# Mutating a minibinder against S-adenosylmethionine decarboxylase proenzyme

The site on S-adenosylmethionine decarboxylase proenzyme from Thermoprotei poses a mixed chemical problem. Its strands display largely nonpolar side chains, while its loops intersperse hydrophobic residues with hydroxyls, charges and exposed backbone. A binder has to cover the greasy patches without leaving buried polar groups unpaired.

The binder here has 86 residues in three helices. All structures and binding effects below are computed, not measured.

Target sequence: MMGVVSLPRVIGKQVYGSLYECDTTVLGEQKVLEQIVRKAAEEGNMTLLDVKAWKIGDGVSIVAIVLESHITIHTWPEYNFATVDVYSCGSHTDPRKAFLYIVKELKARRYTMNEADRSSEF

Starting binder sequence: SKRERFLLIFEGMRNNLLMMAAEGQDAMLEEMFDAGQKALRRIIKKFAAEGDDDDDDDEEGLLALRDEKMAELRAQIAAVRARRRQ

Each mutant is built on the best design so far and compared with it.

## Mutant 1: A75E

Binder A75, in helix 3, only grazes target V5. The A75E form of the binder is predicted to grip the target about as tightly, and the mutation is not kept.

Glutamate makes the same marginal contact, which may explain the indifference. The salt bridge from binder E23 to target R118 drops out of this model with no evident net cost.

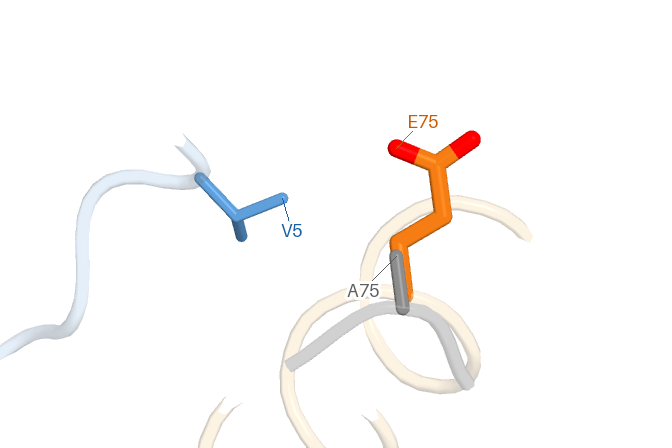
A75E beside target V5, with the old side chain in gray, the new one in orange and the target in blue. The close-ups each come from a single predicted structure, whose polar contacts are dashed; the text follows the consensus of the predictions, so the two can differ.

## Mutant 2: M32V

Binder M32, in helix 2, rests against target strand residues L49 and I65. The M32V variant probably binds more strongly, according to the prediction, and becomes the best design so far.

Valine only brushes those residues, but binder A35, a turn along the helix, now meets target L49. The shorter side chain may let helix 2 settle closer to the strands.

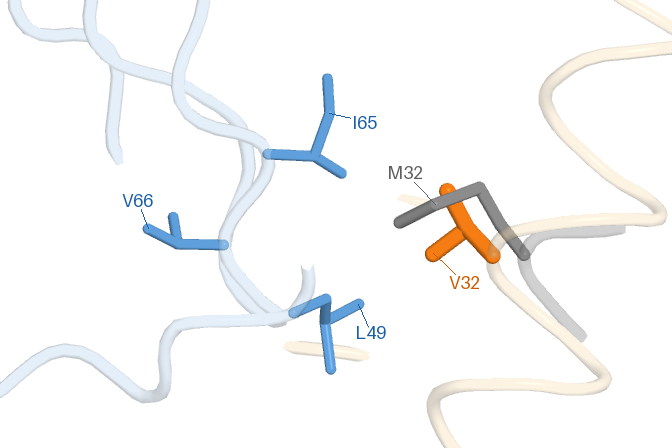
M32V with target L49, I65 and V66.

## Mutant 3: I43W

Binder I43, in helix 2, makes light contact with target T47. In the model, I43W likely disfavors complex formation, so isoleucine stays.

Tryptophan finds no consistent partner on the target. Its broad, rigid ring may be unable to fit where isoleucine sits, and extra hydrophobic surface helps little unless it is buried.

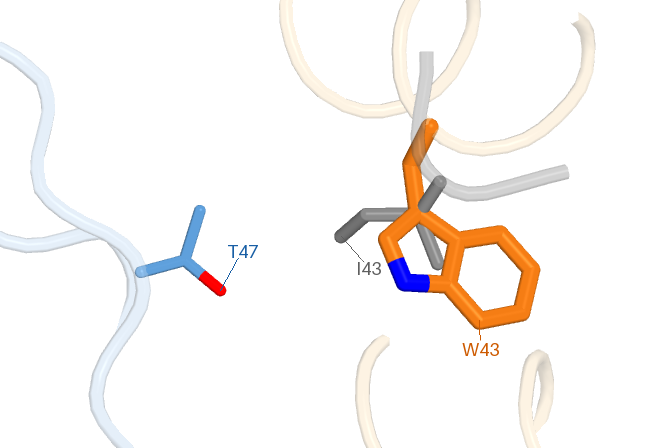
I43W with target T47.

## Mutant 4: M13L

Binder M13, in helix 1, lies against target L67. M13L versus the best design so far: weaker predicted binding. Methionine is retained.

Leucine still meets L67, but binder Q76 loses its packing with target L7. Leucine's branched shape may fit less easily than the flexible methionine chain and shift the binder a little.

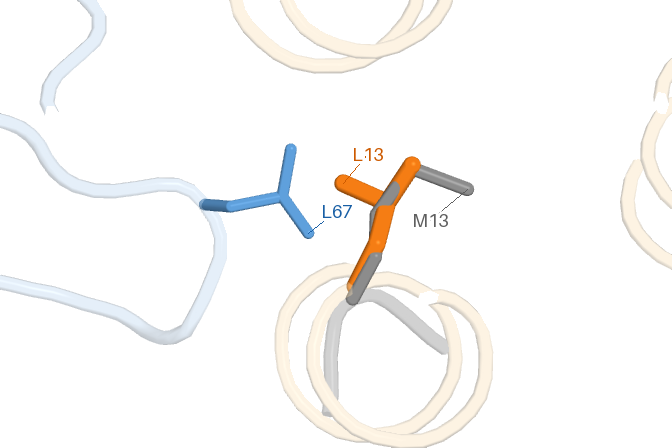
M13L with target L67.

## Mutant 5: E11W and L18W

In helix 1, binder E11 skims target C89 and S91, while binder L18 nestles among target P8, V10 and F122. Model output for E11W with L18W: greatly impaired binding to the target. Both are discarded.

The binder can no longer be placed reliably, so its new contacts are unknown. Tryptophan may overfill the space around position 18, but either mutation could be responsible.

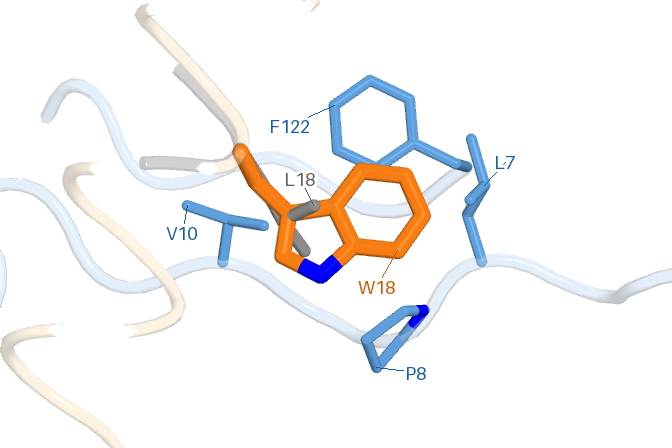
L18W with target L7, P8, V10 and F122.

## Mutant 6: G36W and A39I

In helix 2, binder G36 lies just within reach of target L49 and L67, and binder A39 of target T47 and L49. The G36W/A39I form is predicted to grip the target far less tightly and is dropped.

No dependable bound arrangement emerges. Small residues may be what allows this helix to approach the target, so light contact need not mean spare room. The separate effects of the mutations are unresolved.

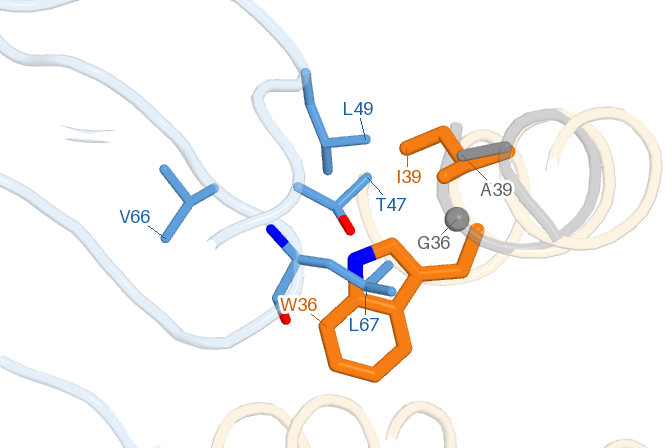
G36W and A39I laid onto the earlier design's pose, with target T47, L49, V66 and L67.

## Mutant 7: N15M

Binder N15, in helix 1, contacts target V10 and C89 and hydrogen-bonds to the C89 backbone. The N15M variant is expected to bind less strongly, so asparagine stays.

Methionine keeps the packing and also reaches target I11, but the hydrogen bond is gone. Binder L18 also loses target V10, and binder A79 loses target L7. The added nonpolar contact apparently cannot replace a directional bond that helps position the helix.

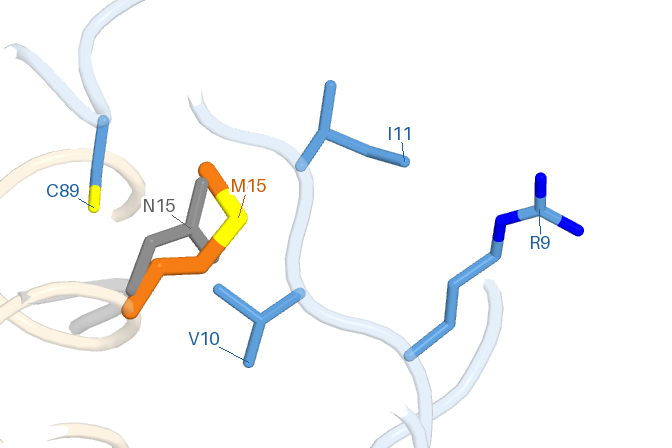
N15M with target R9, V10, I11 and C89.

## Mutant 8: N16E

Binder N16, in helix 1, hydrogen-bonds to the backbone of target L67 and sits against E68, S69 and C89. N16E is predicted to strongly disfavor complex formation and is not kept.

The model yields no trustworthy placement, so the explanation rests on chemistry. Glutamate is longer, lacks the amide's hydrogen-bond donor, and would bring a negative charge close to target E68.

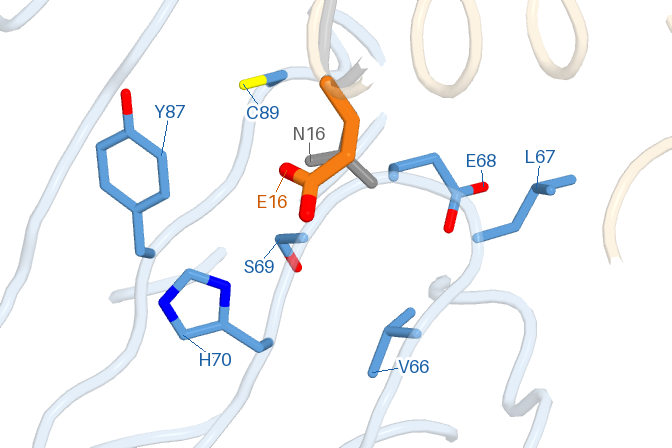
N16E with nearby target residues, including L67, E68, S69 and C89.

## Mutant 9: G12P

Binder G12, in helix 1, lightly touches target L67, E68, C89 and G90. G12P versus the best design so far: much weaker predicted binding. Glycine remains.

How this mutant would sit on the target is uncertain. Proline removes a backbone NH that the helix uses and adds a ring close to the target loops, so distortion and crowding are both plausible.

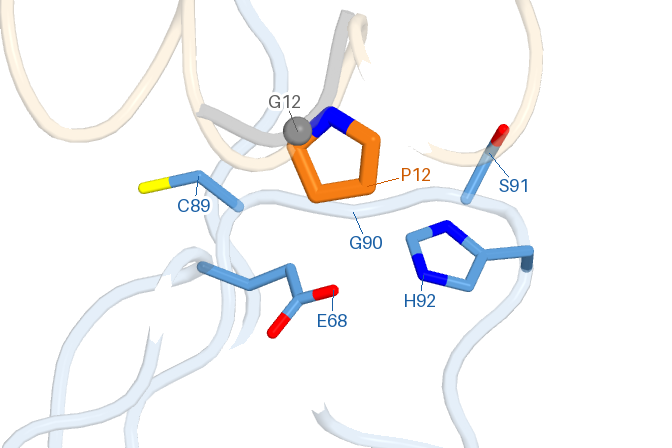
G12P laid onto the earlier design's pose, with target E68, C89, G90, S91 and H92.

## Mutant 10: V32M and F47M

In helix 2, binder V32 brushes target L49 and I65, while binder F47 has no lasting contact with the target. Model output for V32M with F47M: impaired binding to the target. Neither is carried forward.

M47 stays off the interface. M32 regains its packing against target L49 and I65, while binder A35 loses L49. This mirrors mutant 2 and fits a preference for valine here, although F47M may contribute too.

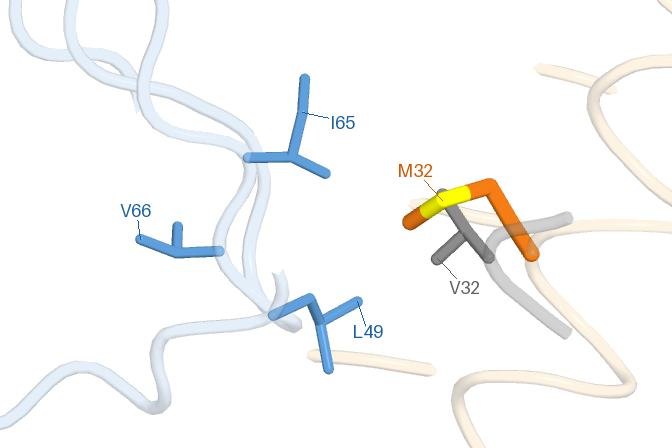
V32M with target L49, I65 and V66.

## Mutant 11: A22V

Binder A22, in helix 1, sits against target F122. The A22V form is predicted to grip the target less tightly, and alanine stays.

Valine still touches F122, but binder L18, M19 and A79 lose their packing with target P8, S120 and L7, respectively. The branched side chain may act as a wedge that eases neighboring surfaces apart.

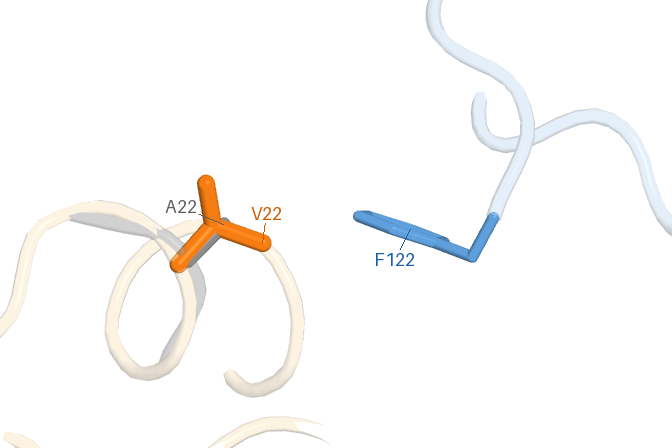
A22V with target F122.

## Mutant 12: I9R and M19H

In helix 1, binder I9 leans on target H92, and binder M19 on target V10 and S120. The I9R/M19H variant is expected to bind more strongly, and both mutations enter the best design so far.

R9 preserves the H92 contact. H19 still covers V10 and adds hydrogen bonds to target Y87 and S120. Binder L8 and I43 also regain packing against target H92 and T47, respectively. Histidine plausibly suits this mixed patch, offering a flat ring for packing and nitrogens for the hydroxyls, but neither mutation is tested alone, so the gain belongs to the pair.

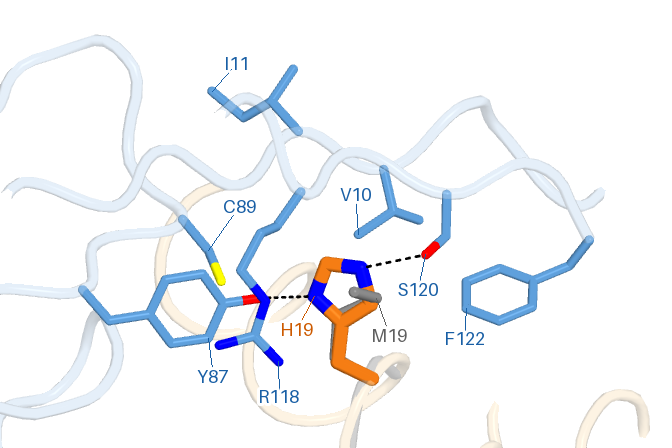
M19H with nearby target residues, including V10, Y87, R118 and S120.

## Mutant 13: A75E

In the updated binder, A75 of helix 3 still grazes target V5. By prediction, A75E likely leaves complex formation about unaffected, and it is set aside.

Glutamate now holds no stable contact with the target. Binder L18 loses target P8, and binder Q76 loses target V5 and its hydrogen bond to the S6 backbone. These contacts near the target's N-terminus may contribute little.

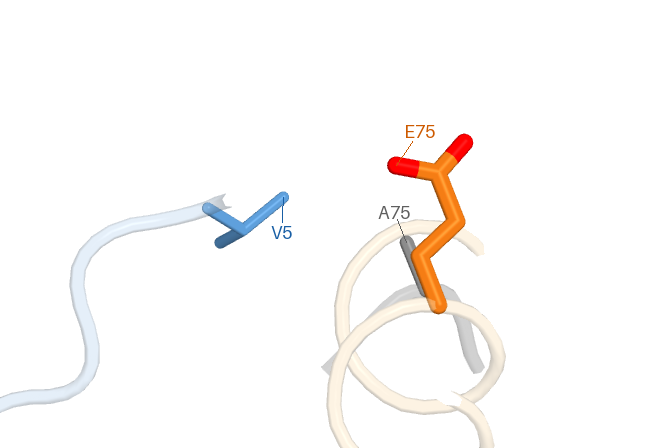
A75E with target V5.

## Mutant 14: D56E

Binder D56 lies in a loop with no persistent target contact. D56E versus the best design so far: roughly equivalent predicted binding. Aspartate is retained.

Glutamate keeps the charge and likewise stays clear of the target, which probably explains the result. Binder Q76 loses contact with target V5, with no obvious link to the mutation.

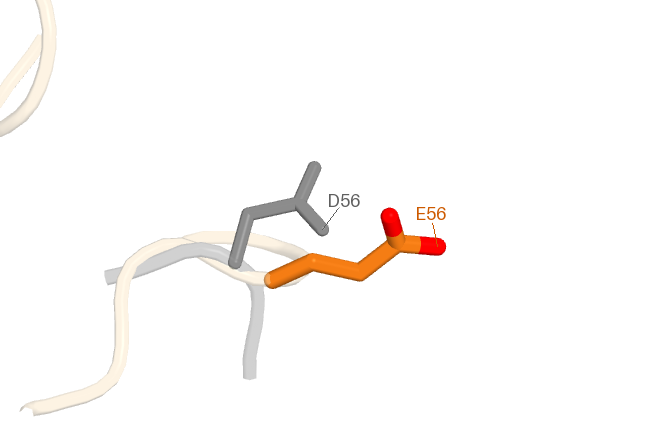
D56E, with no target residue close enough to be drawn.

## Mutant 15: M13F

Binder M13, in helix 1, still rests on target L67. Model output for M13F: essentially unaltered binding to the target. The mutation is not kept.

Phenylalanine maintains the L67 contact, and binder E11 gains a hydrogen bond to target S91 without a net benefit. Since leucine fares worse here, albeit in an earlier design, shape seems to matter more than hydrophobicity alone.

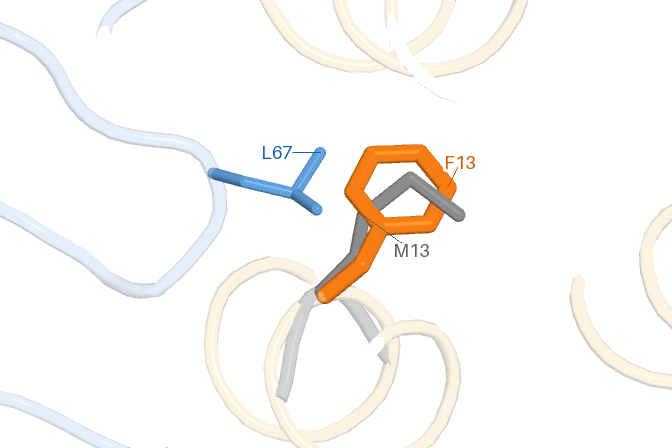
M13F with target L67.

## Mutant 16: E31Y

Binder E31, in helix 2, has no regular partner on the target. The E31Y form is predicted to grip the target more tightly and is carried forward.

Tyrosine hydrogen-bonds to target D50, and binder M28 now meets target I65. The likely benefit comes from replacing a negative charge near D50 with a donor long enough to reach it. Binder L18 loses target P8, and binder Q76 loses target V5 and the S6 backbone, the same losses tolerated in mutant 13.

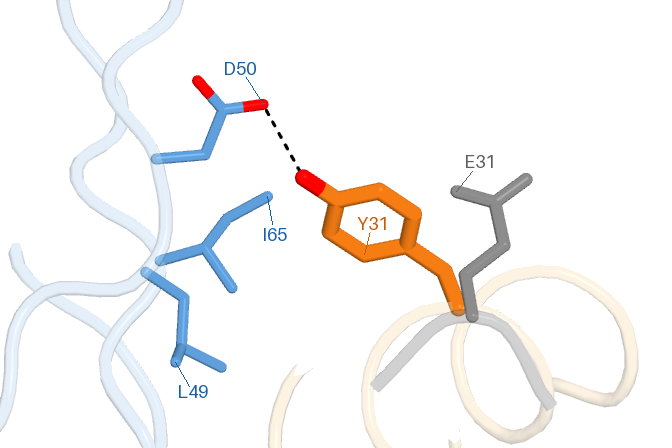
E31Y with target L49, D50 and I65.

## The design with I9R, M19H, E31Y and M32V

Mutant 16 is the best design overall. It is predicted to bind far better than the starting binder, and its interface is modelled with confidence.

Final binder sequence: SKRERFLLRFEGMRNNLLHMAAEGQDAMLEYVFDAGQKALRRIIKKFAAEGDDDDDDDEEGLLALRDEKMAELRAQIAAVRARRRQ

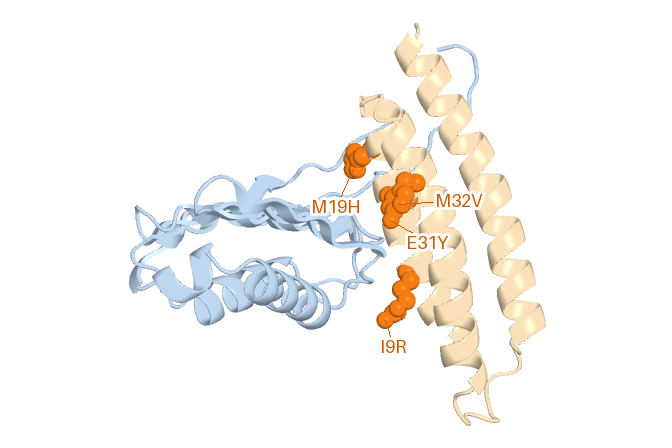
The whole final complex, with the target in pale blue, the binder in pale orange and the side chains that differ from the start as orange spheres.

## What this target wants from a binder

The predictions favor an interface carried by helix 1, with compact polar side chains set among hydrophobic ones. Binder N15 and N16 hydrogen-bond to the target backbone at C89 and L67. Binder H19, introduced together with R9, bonds to target Y87, S120 and the R118 backbone, while binder E23 pairs with the charge of R118. Around these, binder L8 and R9 cover target H92, methionine or phenylalanine at position 13 covers target L67, and binder L18 and A22 meet target F122.

On helix 2, the predictions favor tyrosine at position 31 to reach target D50, and valine over methionine at 32, with binder A35 and M28 against target L49 and I65. Helix 3 adds contacts from Q76 to target L7 and from V80 and R83 to target F122. The mutations tried at binder positions 56 and 75 make little difference.

The models argue against proline at binder position 12, leucine at 13, methionine at 15, glutamate at 16, and extra bulk at 22 or 43. Enlarging positions 11 and 18 together, or 36 and 39 together, is especially costly. Overall, they favor keeping side chains small where the helices approach the target and giving its polar groups well-placed hydrogen-bond partners.